The binder covered a patch of helices and loops on the TIR-like domain-containing Thoeris protein ThsB from Loigolactobacillus, where tyrosines, a methionine and a leucine lie beside several acidic side chains.

Target sequence: MSSQLLVSYDNDHDECQRYIYLLRKWGQNPNFPDVIFQEQHMAPTEKLAAVPAVNEQAVKDCSALLLLIGNQTMENAYWVGWQITAAVAYHKPVIIYKLRAAYLSPYEVYDYDVAWLAEFSYDAIRTIFLEVAKE

Starting minibinder, 82 residues: MSEWRREIRRLREQAPHMPPELYVRLLAALSIAEMEERGASRAEIRRFIAEVRRLIEEGRRNPAKRPEAAAELIEGFLEALD

Predicted structure:
């Protein structure tokens, strides 16, 4: 049974799109069968109660959340804060990758025992995902 | 360190045009980034976050003042870090 990695990202900006392109190519490669990538674009919202039920269901259905912290992630702080908190509440591991070290992180990443991805490569993602998903 | 002061100034200029709770969260994120740069422990950062969450919750319960009060405390914290 394949495990689903929910990938959350902040925009269609060229910087973030390079990473999403890689994930799409890896997900289509038959030599990489262990991980199914599910994409979710961050949505602007001013209140946590406004999060659509389909987005909450995606968190419930995933095996882990991969959050890509980009230049505009904090513009969606309500959404991202909800997403991290929901993943933890549903006992889903949270994996963080900062596209650049200087980008700001939502404070939820410090409250929980998240896993930090140091390298954006298929092998690194697969290794950390399979390790955290055992939990 | 002077870059965080410029970022605070920019956020203050934008504050009337954003949701008040988002302003507080952005200030908190700047504070945490500065705390990390100064070598703050994870325990210190978590204590700060607990205060920020408490202030946000108080603001939700008493909307007349809460975003301004939380923002003032965090802004004062950042100014004192120098």
């Amino acid at each position: 049974m394949s495990s689903q990695l929910l990938v959350s990202y902040d925009n269609d900006h060229d910087e973030c799109q390079r990473y999403i392109y890689l994930l799409r190519k890896w997900g289509q490669n038959p030599n990489f069968p262990d991980v199914i990538f599910q994409e979710q674009h961050m949505a602007p919202t001013e209140k946590l109660a406004a999060v659509p039920a389909v987005n909450e269901q995606a968190v419930k259905d995933c095996s882990a959340l991969l959050l890509l912290i980009g230049n505009q992630t904090m513009e969606n702080a309500y959404w991202v804060g909800w997403q991290i908190t929901a993943a933890v509440a549903y006992h889903k591991p949270v994996i963080i990758y900062k596209l650049r070290a200087a980008y700001l992180s939502p404070y939820e990443v410090y409250d929980y025992d998240v896993a930090w991805l140091a390298e954006f490569s298929y092998d690194a993602i697969r290794t950390i995902f399979l390790e955290v998903a055992k939990e | 360190m002077s870059e965080w002061r410029r970022e605070i100034r920019r956020l203050r200029e934008q504050a009337p045009h954003m949701p008040p709770e988002l302003y507080v969260r952005l200030l908190a994120a700047l504070s945490i980034a500065e705390m990390e740069e100064r070598g703050a422990s994870r325990a210190e950062i978590r204590r700060f976050i607990a205060e920020v969450r408490r202030l946000i919750e108080e603001g939700r319960r008493n909307p007349a003042k809460r975003p301004e009060a939380a923002a003032e405390l965090i802004e004062g914290f950042l100014e004192a870090l120098d």

The binder's second and third helices lay against target Y107 and Y110, with arginines reaching toward the neighboring carboxylates. All structures and outcomes here were computed, not measured. Each design was made from, and compared with, the best so far, called the reference. Residues belong to the binder unless marked as the target's.

R25->E with R53->N appeared highly detrimental to predicted binding. Both arginines had rested against target Y107, with R25 forming a salt bridge to target E108 and R53 to target D111. The variant could not be placed reliably, plausibly because it removed both bridges and brought a negative charge to an acidic surface.

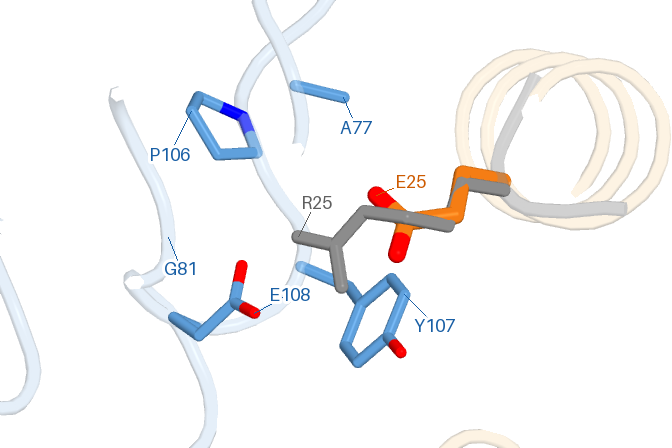
R25->E near target A77, Y107 and E108, with the old side chain gray, the new one orange and target residues blue. Each close-up shows one of several predicted models, with close polar atoms joined by dashes; the text counts only contacts that most of the models share.

In terms of predicted binding, L26->A with E36->D was a step backward from the reference. On helix 2, L26 had leaned on target M74, which alanine only grazed. Aspartate, one carbon shorter than glutamate, lost the hydrogen bond and packing with target Y110. Either shortening could have been responsible.

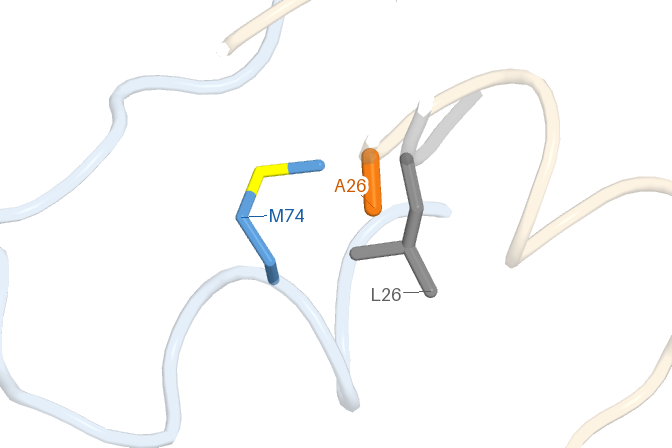
L26->A beside target M74.

L22->E: a worse binder, by prediction. This helix 2 leucine had brushed target M74 and A77, whereas glutamate found no lasting partner. A carboxylate was probably a poor match for those nonpolar neighbors.

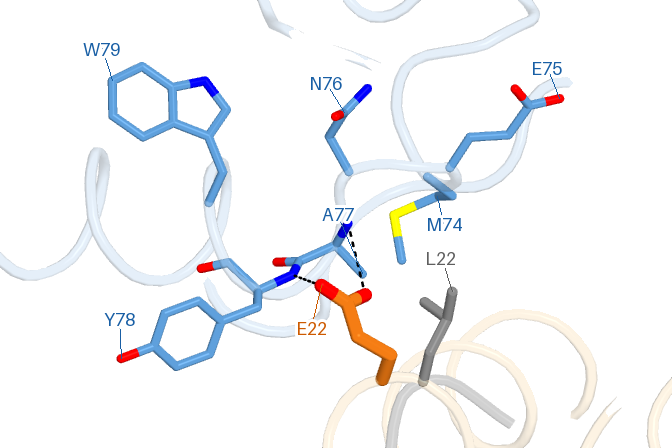
L22->E near target M74, E75, A77 and Y78.

Bearing the P19->E and I49->L substitutions, the binder was predicted to bind far less strongly. E19, in a loop, gained a hydrogen bond to target Y78. On helix 3, leucine kept isoleucine's contacts with target Y107 and Y110, although I32 lost touch with the former. These modest changes did not explain so large a drop.

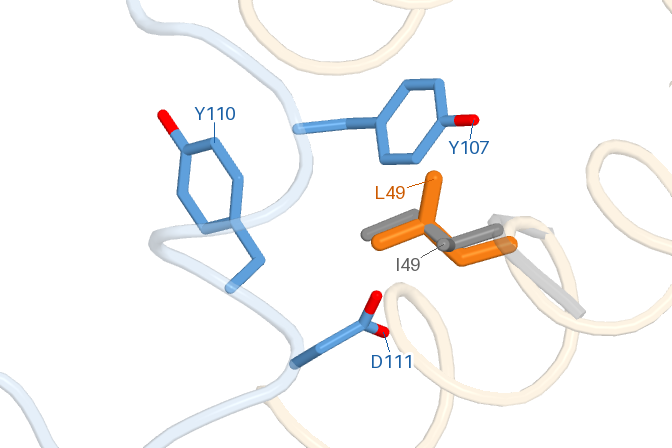
I49->L beside target Y107, Y110 and D111.

E21->I with R25->Q appeared very damaging to modelled binding, and no dependable complex emerged. E21 had made no stable contact, so suspicion fell on position 25, where neutral glutamine could not replace the salt bridge to target E108.

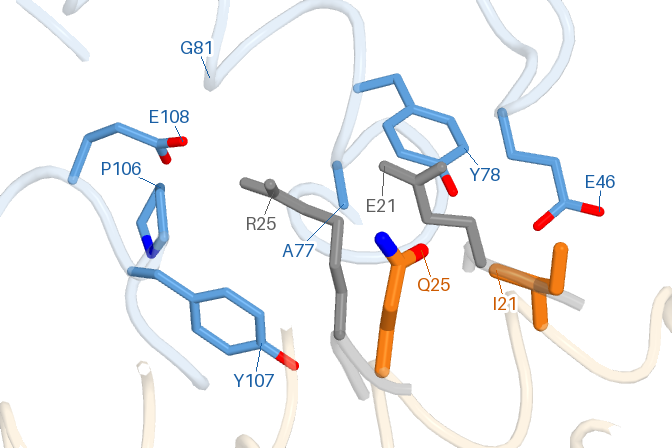
R25->Q and E21->I near target A77, Y78, Y107 and E108.

For computed binding, L26->E with I32->V was a large step backward. L26 had covered target M74, and I32, farther along helix 2, had touched target Y107 and Y110. The new arrangement was uncertain, but charging one nonpolar contact and shortening another may have undermined the helix's fit.

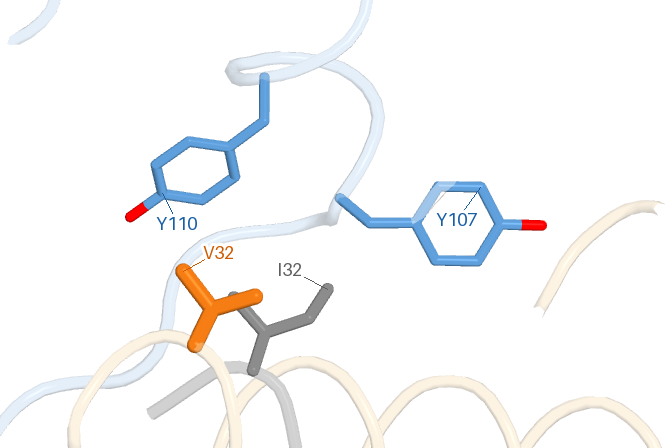
I32->V beside target Y107 and Y110.

A33->W with R46->Y: a much worse binder in the prediction, with no clear placement on the target. A33 had only skimmed target L104, while R46, on helix 3, had hydrogen-bonded to the backbone of target Y110 and D111 and paired with target D113. Crowding by tryptophan or loss of that polar network could each have contributed.

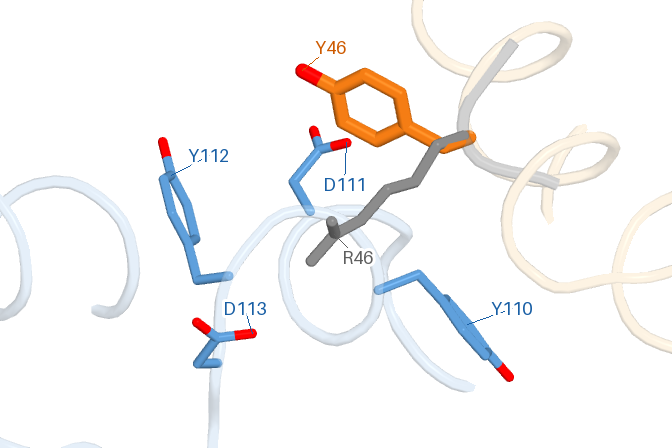
R46->Y laid onto the earlier design's pose, near target Y110, D111, Y112 and D113.

With the L22->Y substitution, the binder was expected to bind less strongly. Where leucine had made only glancing contact, tyrosine lay against target M74 and E75, and its backbone hydrogen-bonded to target Y78. R25 also reached that ring. The added contacts left the decline unexplained.

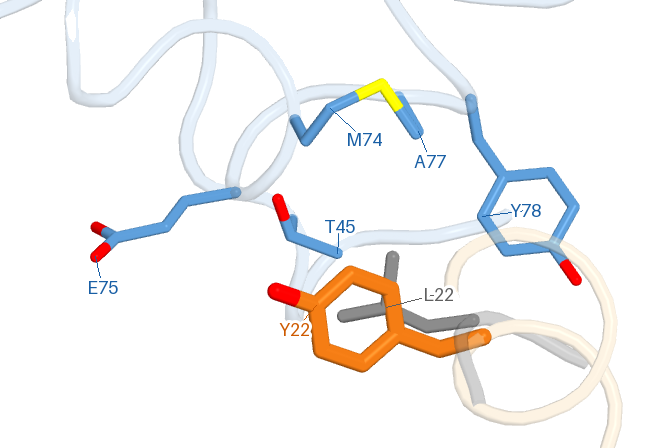
L22->Y among target M74, E75, A77 and Y78.

I32->Q with R53->Y appeared strongly detrimental to computed binding. Both original residues had touched target Y107, and the variant had no trustworthy docked position. Glutamine put a polar group where I32 had met aromatic rings, and tyrosine lacked the charge that paired with target D111. Their effects could not be separated.

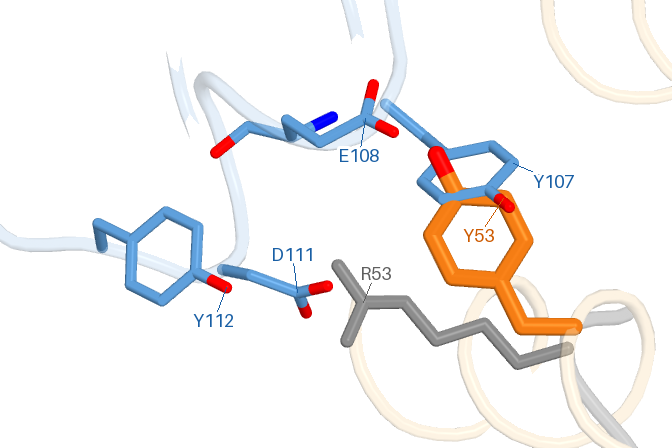
R53->Y laid onto the earlier design's pose, near target Y107, E108 and D111.

In predicted binding, R46->Y alone was a major step backward from the reference. The complex was again poorly defined, showing that this substitution did harm without A33->W. A rigid, neutral ring probably could not reproduce arginine's ability to donate several hydrogen bonds to an acidic stretch of the target.

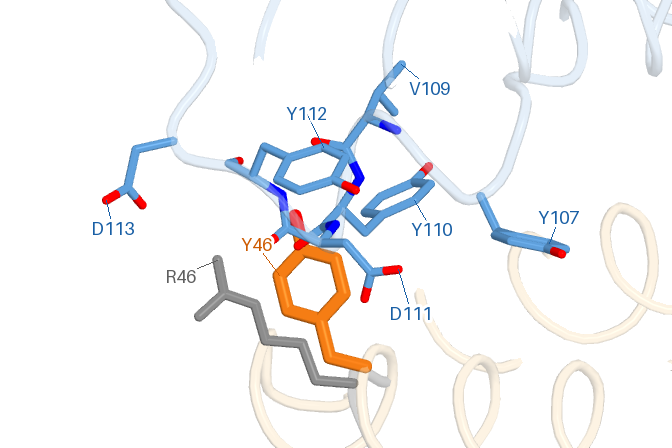
R46->Y laid onto the earlier design's pose, beside target Y107, Y110, D111 and D113.

L22->F with I45->R: a far poorer binder, as modelled. I45, on helix 3, had sat against target Y110, where a long, charged side chain may have fitted badly. With no reliable structure, however, the role of phenylalanine near target M74 and A77 remained open.

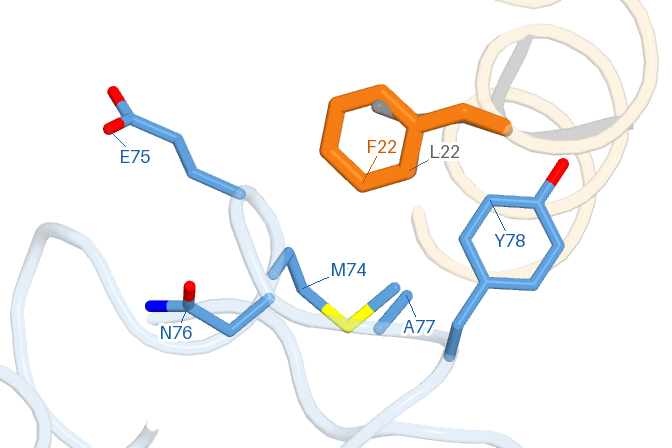
L22->F laid onto the earlier design's pose, near target M74, A77 and Y78.

Bearing the I49->A substitution, the binder was predicted to bind more strongly. Alanine retained contact with target Y107 and Y110 and added target D111. Elsewhere, V52 met target Y107, A29 met target M74 and P20 met target E46, although R25 lost its hydrogen bond to target Y107 and E36 its packing against target Y110. The smaller side chain may have let helix 3 settle closer. This design became the reference.

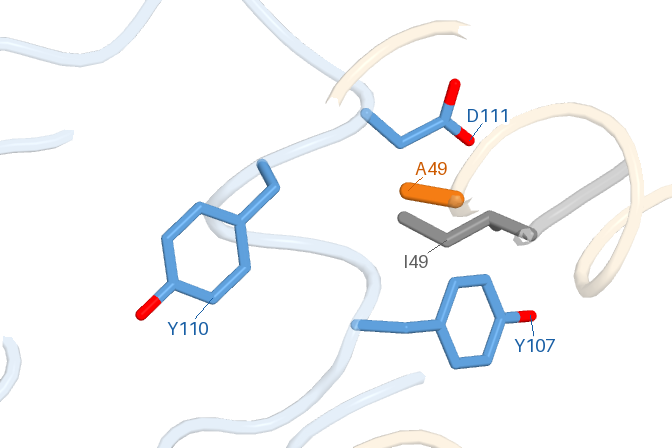
I49->A beside target Y107, Y110 and D111.

P19->E with L30->I appeared inconsequential for predicted binding. Proline had touched target E46; glutamate instead lay against target Y78, with its charge close to the like charge of target E46. Isoleucine loosened the contact that L30 had made with target L104, while E36 regained its packing on target Y110. Gains and losses may have cancelled, and neither substitution was kept.

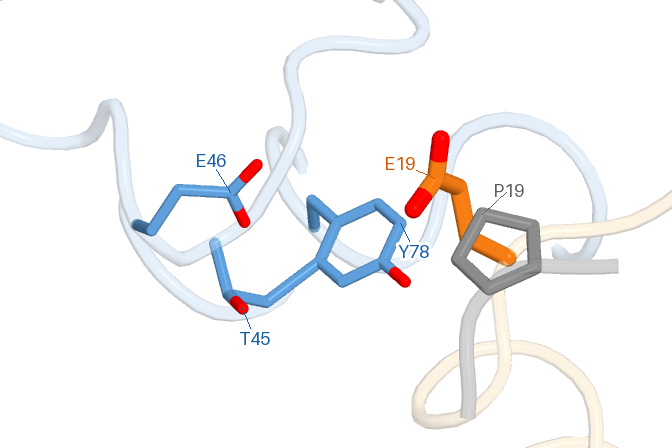
P19->E near target T45, E46 and Y78.

In terms of modelled binding, E21->L with R53->S fell far behind the reference. Leucine kept the contact E21 now made with target Y78, but not that with target T45. Serine still touched target Y107, yet offered target D111 a hydrogen bond in place of a salt bridge. The lost charge pair was a plausible cause, though it was not tested alone.

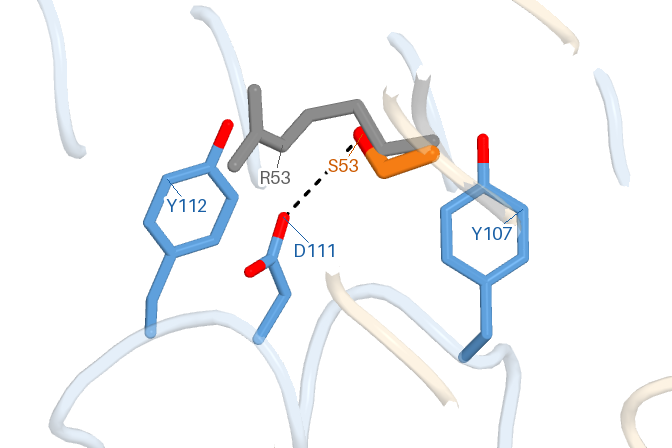
R53->S beside target Y107, D111 and Y112.

L22->W with G76->K: a better binder, by prediction. Tryptophan spread across target M74, A77 and Y78, where leucine had offered little and tyrosine had leaned toward target E75. Its broader ring may have suited this patch better. R25 also gained contact with target Y78, and E36 packed against target Y110 and bridged to target K98, while R46 lost its bridge to target D113 and P19 and P20 left target E46. Position 76, on helix 4, had no steady partner before or after, but replacing a helical glycine could have helped indirectly. Both substitutions joined the reference.

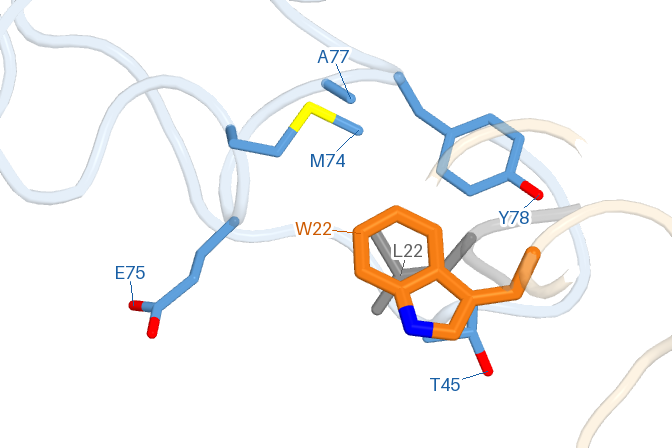
L22->W among target M74, E75, A77 and Y78.

Carrying E7->M and P19->E, the binder was expected to bind with about the same strength. Position 7, on helix 1, made no lasting target contact either way. Proline had grazed target T45, whereas E19 hydrogen-bonded to target Y78, and W22 reached target P44. Loss of the bridge from E36 to target K98 may have offset these gains, and the reference stood.

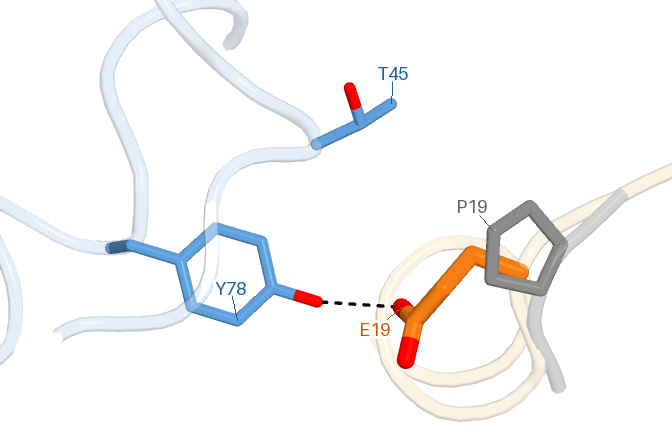
P19->E near target T45 and Y78.

The best design overall combined L22->W, I49->A and G76->K. It had a confidently modelled interface and was predicted to bind far better than the starting minibinder.

Final sequence: MSEWRREIRRLREQAPHMPPEWYVRLLAALSIAEMEERGASRAEIRRFAAEVRRLIEEGRRNPAKRPEAAAELIEKFLEALD

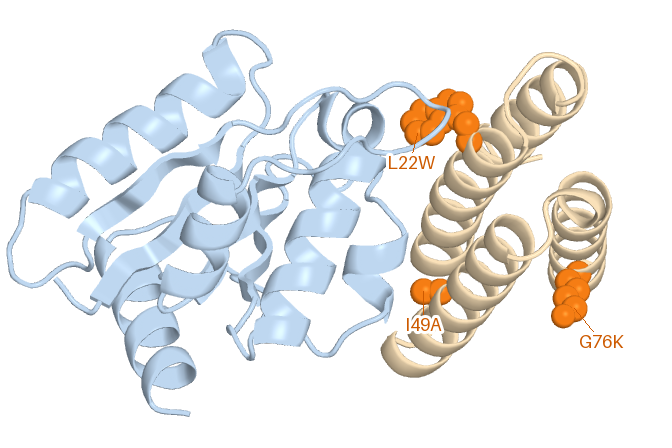
The final complex, with the target pale blue, the binder pale orange and the side chains that differ from the start as orange spheres.

For this target, the predictions favored nonpolar cover for its Y107 and Y110, supplied by I32, I45, V52 and I56, with a small alanine at position 49. On helix 2, they favored L26 and A29 against target M74, and tryptophan at 22, tested only alongside K76, reaching across to target Y78. Around this core, they favored arginines at 25 and 53 facing target E108 and D111, arginine at 46 bonding to the target backbone, and glutamate at 36 long enough to reach target Y110 and K98.

The clearest things to avoid were tyrosine at 46 and glutamate or tyrosine at 22, each unfavorable alone. Paired substitutions also argued, less directly, against removing the positive charge at 25 or 53, putting polar or charged residues at 26, 32 or 45, and using leucine at 49.